# Designing a minibinder against a Lutimaribacter DUF4168 protein

An oily, flexible methionine lies among charged side chains on one helix of our target, a DUF4168 domain-containing protein from Lutimaribacter. The starting design, a 64-residue minibinder, rests its second and third helices against it.

Target sequence: MTFTPKLTATLTAIALGLATPVVAQQTQVPNIAADDVTDAQVDAFVKAAIAVEEVRGIYDPQIEAAQDDASRKELMDQANTEAMQAVVDVQGVTPAEYLAIGRAARGDETLNSRIMVEYRSMTGR

Starting binder: MEEEAEELIEELEELAADGSPDVREYAEKLLKIFKKLIDDEDVDERQIQLFKFWLIPLYIFRNQ

A model of the two together, with the target as the first chain:
Amino acid sequence: MTFTPKLTATLTAIALGLATPVVAQQTQVPNIAADDVTDAQVDAFVKAAIAVEEVRGIYDPQIEAAQDDASRKELMDQANTEAMQAVVDVQGVTPAEYLAIGRAARGDETLNSRIMVEYRSMTGR
Amino acid sequence: MEEEAEELIEELEELAADGSPDVREYAEKLLKIFKKLIDDEDVDERQIQLFKFWLIPLYIFRNQ
């Protein structure tokens, strides 16, 4: 592993990358077995997914309308902050668990079905 | 970072090929934006994280 932050740039990257054995390890998507995902975790995951969709709905038109790449990237940075906060605000799931459960659902149709039932219940779809 | 970016491109390409019409269209838009950031060497961890969070609902609903 290279010392990517190049400490000069790292005053910003260490806030993200090199506070790192804990944060980098926690922001990697851990493997979680689909059978180990509880009903409470499914509930929290669905709430987080809905919150992320809400953030997306706010930012997508602005990102699409951006007139230059710098403005678009700034909007994407803002969207990232809001999406992360939206997941953090959900009780019962962390950002790492949100990603891990999403990965597990891609490979397990039973878990995906449990999630879909809760999603339809919460959104009226 | 390079490995994560490649994974996101593969995921976006999968959604663009196999999603519902709305998901395919949206995945193509995201793919265009993300490839531009890569070509300009302007992608960083924040954009990668954003797309990781964004893609979760798209995968869940692509079989709707």

All structures and binding outcomes here come from computational prediction, not measurement. Each round makes replacements in the binder and is compared with the running best, initially the starting design.

## The tail and the start of helix 3

Round 1 makes Q64M at the binder's tail, where glutamine touches target M116 and hydrogen-bonds to R120. With Q64M in place, predicted binding stays about level. Methionine lies against target M116 and Y119, perhaps trading the hydrogen bond for equally useful nonpolar contact. The starting design remains the running best.

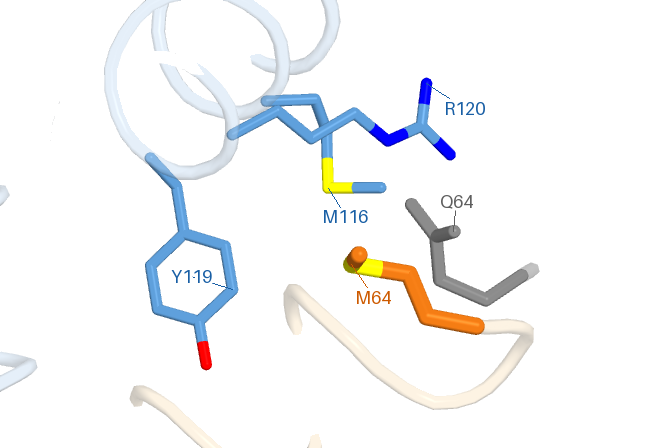
Q64M beside target M116, Y119 and R120, with the old side chain gray, the new one orange and target residues blue. Dashes in these pictures mark polar contacts in a single prediction; some don't hold up in repeat predictions, and the text doesn't count them.

Round 2 makes R46G, removing a salt bridge to target D77. Introducing it leaves predicted affinity about the same, and it is not kept. Glycine only grazes target N80, so the bridge seems dispensable, as solvent-exposed ion pairs often are.

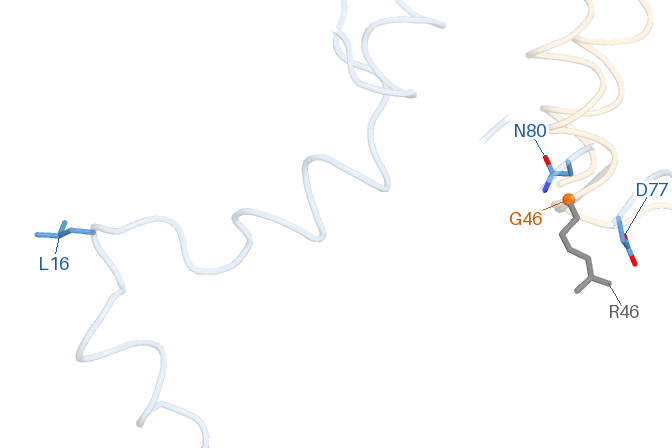
R46G with target D77 and N80.

## The surface around target M76

Round 3 combines I33L, K36R and L50P. Binder I33 touches target R72 and M76 (our methionine), K36 pairs with D69, and L50 covers M76, A79 and N80. Bearing these replacements, the binder is predicted to bind less strongly, and we discard them. L33 adds target I63, R36 moves toward the like-charged R72, and P50 retains only N80. Proline may cost both contact and helix stability, though it is not tested alone.

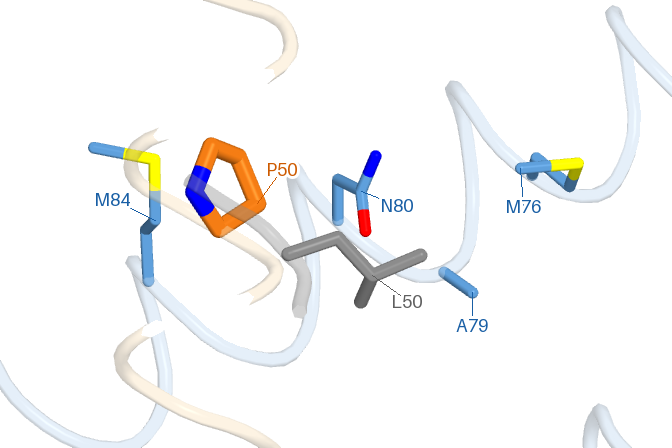
L50P with target M76, A79, N80 and M84.

Round 4 combines D42L, Q47V and I56V. Binder D42 pairs with target K73, Q47 touches K73 and M76 and hydrogen-bonds to D77, and I56 meets F45, Y98, L99 and G102. If we introduce all three, the model shows much tighter binding, and they enter the running best. L42 now rests against target D69, V47 against K73, and V56 against F45 and Y98. Smaller or less polar side chains may seat the binder better, but the contacts single out no cause.

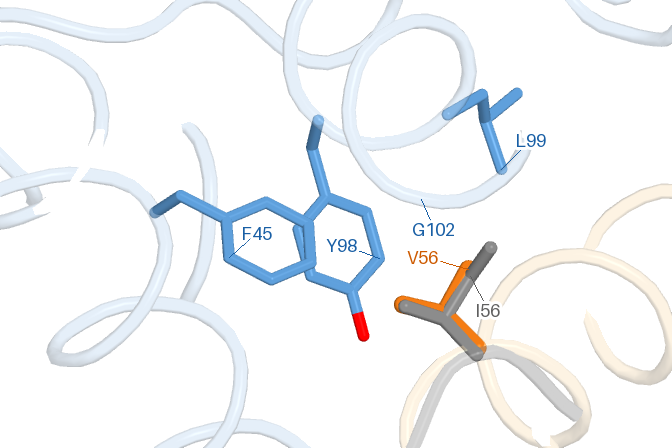
I56V with target F45, Y98, L99 and G102.

Round 5 brings I33T, L50V and Y59P. Binder I33 touches target M76, L50 spans M76, A79 and N80, and Y59 hydrogen-bonds to R106. The predicted verdict is destabilizing for binding, so the running best stands. Neither T33 nor V50 reaches target M76, and P59 touches R106 without the hydrogen bond. Uncovering the methionine is one plausible cost.

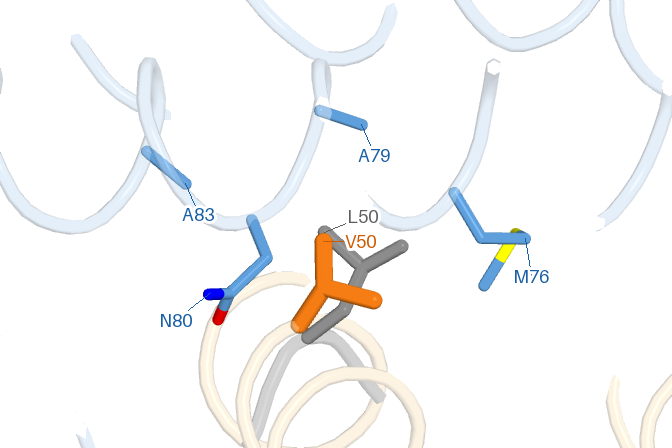
L50V with target M76, A79, N80 and A83.

## Helix 3 and its neighbors

Round 6 tries R46K, L50F and K52E. Binder R46 pairs with target D77, L50 sits by M76, and K52 touches V29 and hydrogen-bonds to the T27 backbone. With these in place, predicted binding falls sharply, and they are dropped. The binder shifts: K46 loses the salt bridge, F50 adds target I63, and E52 leaves T27 and V29. The rigid ring or the charge reversal could be responsible.

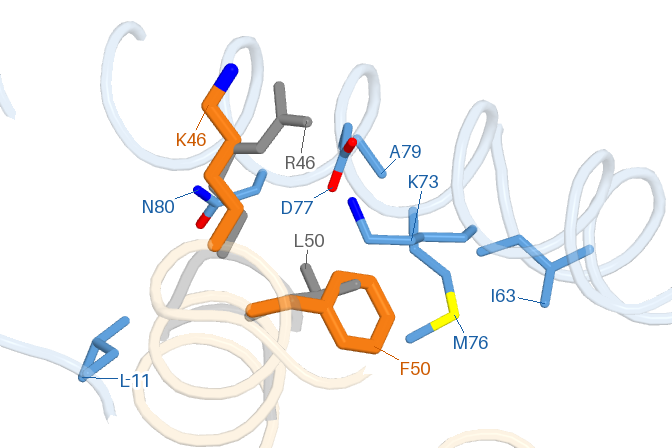
L50F and R46K with target I63, K73, M76, D77, A79 and N80.

Round 7 tries I33D, I48S and V56F, whose original residues touch, respectively, target M76, T27, and the F45 and Y98 pair. Introducing them greatly decreases predicted affinity, and none is kept. D33 and S48 make no lasting contact, while F56 turns to target V29, L99, G102 and R103. Lost nonpolar contact and a ring too large for valine's place may both contribute.

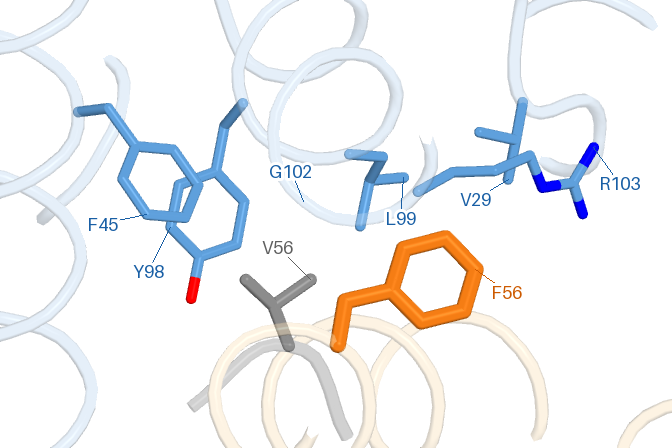
V56F with target V29, F45, Y98, L99, G102 and R103.

Round 8 makes R46P, replacing the arginine that pairs with target D77 and lies near K73. Bearing it, the binder has about the same predicted strength, and we keep arginine. Proline only brushes target D77 and N80. The bridge again seems optional, and proline is often tolerated near the start of a helix.

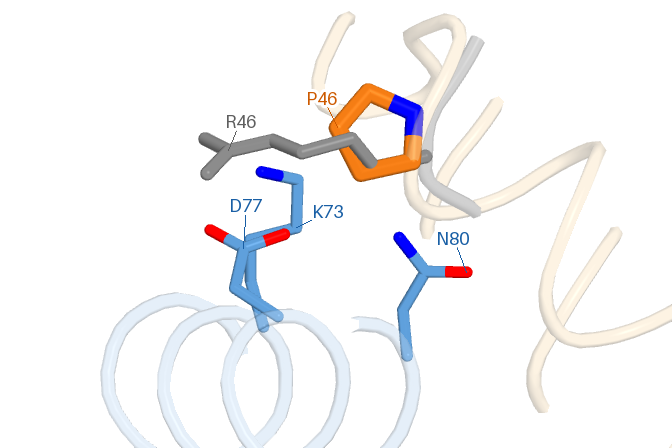
R46P with target K73, D77 and N80.

## Helices 1 and 2

Round 9 makes E4M, where glutamate hydrogen-bonds to target T27. If we introduce it, predicted binding holds steady, and the running best is unchanged. Methionine still touches target T27, but its hydrogen bond is gone, as is that of binder K52. These loop contacts probably matter little.

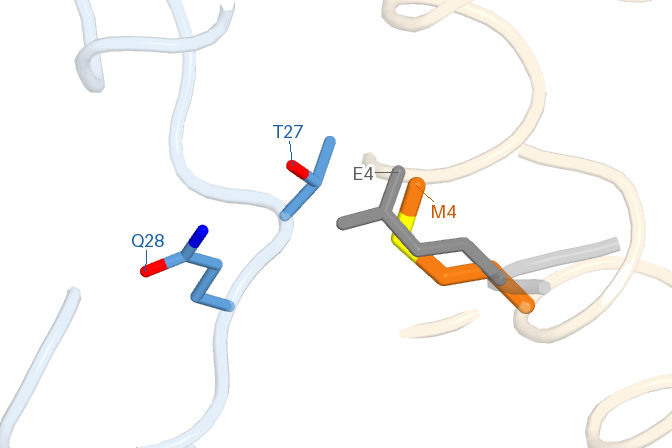
E4M with target T27 and Q28.

Round 10 makes Y26R. The tyrosine lies against target R56 and D60 and hydrogen-bonds to D60. The computed verdict is stabilizing for binding, and Y26R joins the running best. Arginine forms a salt bridge with target E53, which apparently outweighs its nearness to R56 and the binder's lost contacts with T27. A long, positive side chain seems to suit this largely acidic stretch.

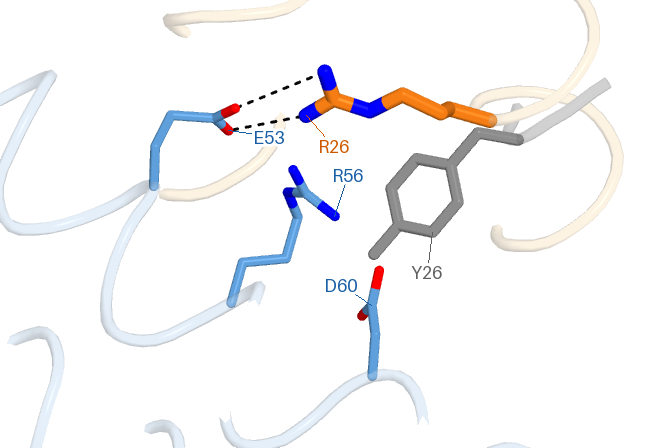
Y26R with target E53, R56 and D60.

## The middle and edges of the interface

Round 11 combines R46P, L50F and F61T. Binder R46 pairs with target D77, L50 covers M76, A79 and N80, and F61 meets M116 and Y119. With these in place, predicted binding drops steeply, and we set them aside. P46 makes only glancing contact, F50 gains target I63 but loses N80, and T61 loses M116. Since R46P alone was neutral earlier, suspicion falls on the other two.

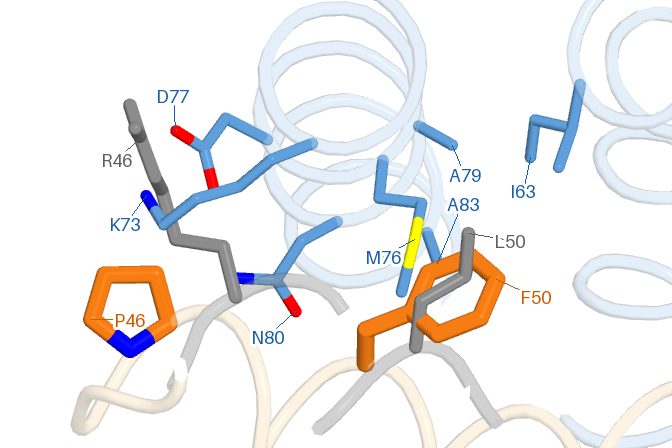
L50F and R46P with target I63, M76, D77, A79 and N80.

Round 12 combines K36R, D39K and D44S. Binder K36 pairs with target D69 and D44 with K73, while D39 has no regular partner. Introducing them decreases predicted affinity, so the running best stands. R36 keeps its bridge but approaches target R72, K39 finds no partner, and S44 gives up the K73 bridge. Making the binder more positive near two basic target residues may be the problem.

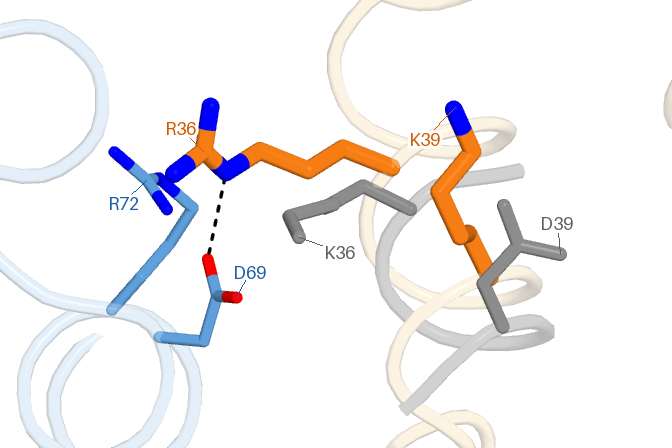
K36R and D39K with target D69 and R72.

Round 13 brings E4Q, I33N and F61W. Binder E4 now has no consistent contact, I33 touches target R72 and M76, and F61 touches M116 and Y119. Bearing these, the binder is expected to bind less strongly, and they are not kept. Q4 hydrogen-bonds to target T27, N33 retains only M76, and W61 adds E53. The contacts do not explain the decline well, though asparagine is a poor helix former.

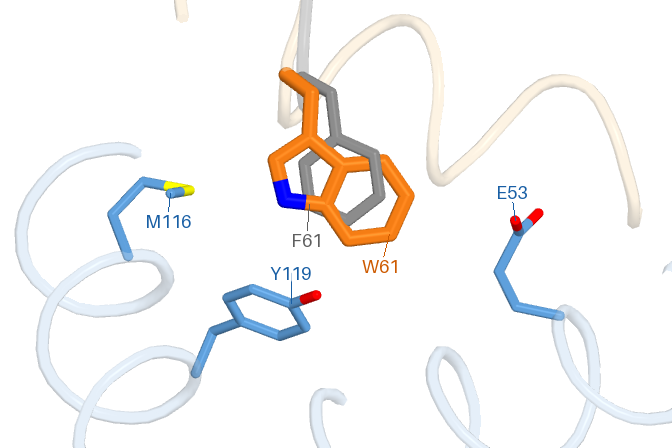
F61W with target E53, M116 and Y119.

Round 14 brings E45P, L50E and F53M. Binder E45 has no steady partner, L50 covers target M76, A79 and N80, and F53 nestles among A83, M84, Y98 and L99. If we introduce them, the model gives far looser binding, and we discard them. The binder moves: P45 skims target T27, E50 keeps only N80, and M53 loses L99. Placing a charge on this mostly nonpolar patch is probably costly.

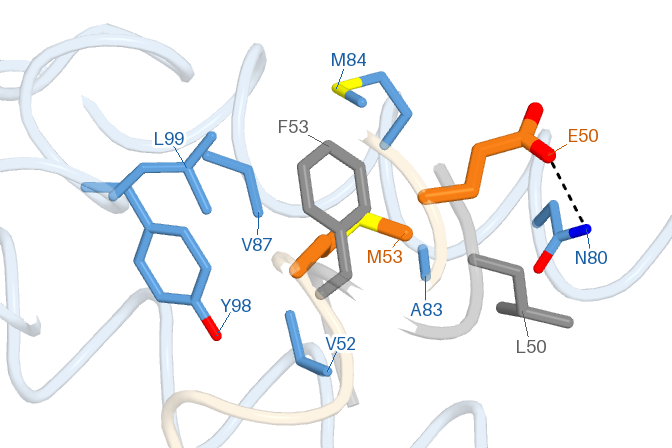
F53M and L50E with target N80, A83, M84, Y98 and L99.

## Around the target's arginines

Round 15 makes E11D, shortening an acid that pairs with target R106. The predicted verdict is neutral for binding, and the running best stays. Aspartate forms the same bridge, so length seems unimportant here.

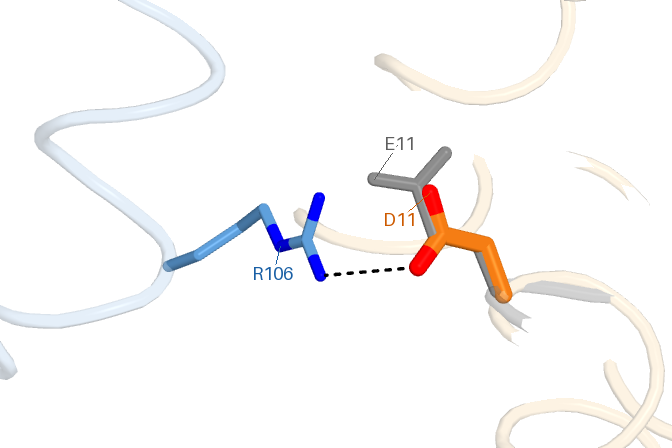
E11D with target R106.

Round 16 combines E11D, L50W and W54E. Binder E11 pairs with target R106, L50 covers M76, A79 and N80, and W54 lies against R56 and A79. With these in place, predicted binding rises, and all three enter the running best. W50 keeps leucine's partners and adds target V55, R56, I63 and A83. E54 pairs with target R56 despite nearby D60, D11 keeps its bridge, and binder R26 switches to D60 and E64.

E11D alone was neutral, which points to the other two. Removing one tryptophan may make room for the other, which could also explain why designs with F50 beside W54 fared badly. Neither replacement is tested separately.

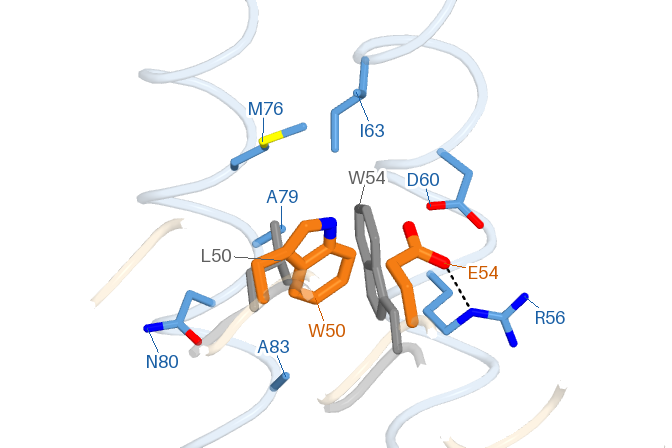
L50W and W54E with target R56, D60, I63, M76, A79, N80 and A83.

Round 17 makes K36R, where lysine pairs with target D69 and lies near R72. Introducing it leaves predicted affinity essentially unchanged, and lysine stays. Arginine has the same partners, suggesting that either positive side chain serves.

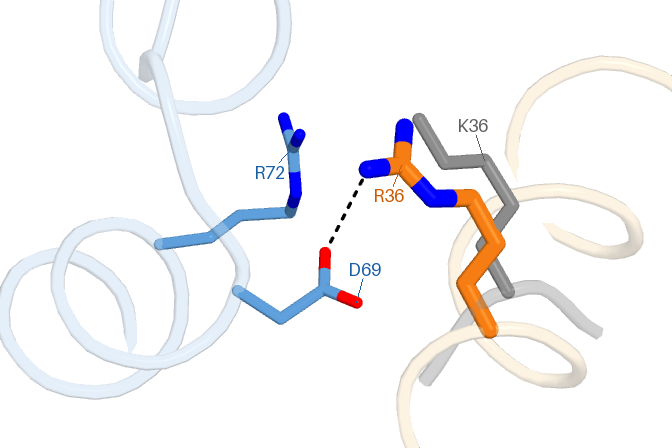
K36R with target D69 and R72.

## What the target asks of a binder

The overall best is the round 16 design, carrying E11D, Y26R, D42L, Q47V, L50W, W54E and I56V. It is predicted to bind far better than the start, with a confidently modelled interface.

Final binder: MEEEAEELIEDLEELAADGSPDVRERAEKLLKIFKKLIDDELVDERVIQWFKFELVPLYIFRNQ

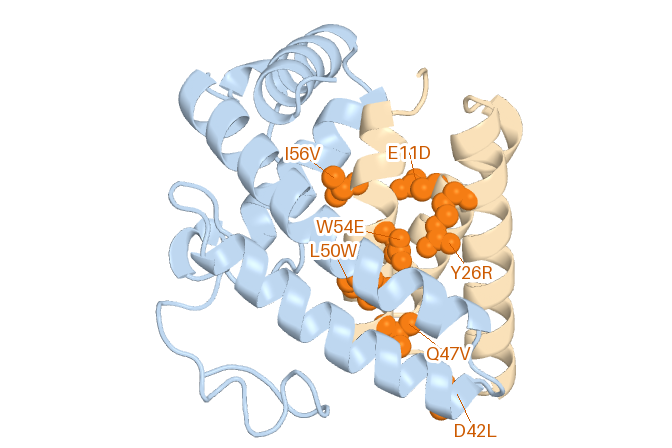
The final complex, with the target pale blue, the binder pale orange and side chains that differ from the start as orange spheres.

The predictions favor a largely nonpolar helix 3. Binder W50, accompanied by E54, spans the target surface from V55 to M76 and A83. Binder F53 meets target M84, Y98 and L99, a compact V56 sits by F45, and I60 and F61 cover M116. Nonpolar L42 and V47, adopted together with V56, lie near target K73.

Around this core, they favor complementary charges: binder R26 facing target D60 and E64, E54 facing R56, an acid at 11 facing R106, and a base at 36 facing D69. Binder positions 4, 46 and 64 tolerate the single replacements tried.

The predictions disfavor designs with small or charged residues at binder position 50, phenylalanine at 50 beside W54, a bulky ring at 56, polar residues at 33, or added positive charge near target R72 and K73. Each of these comes from combined replacements, so the individual blame remains uncertain.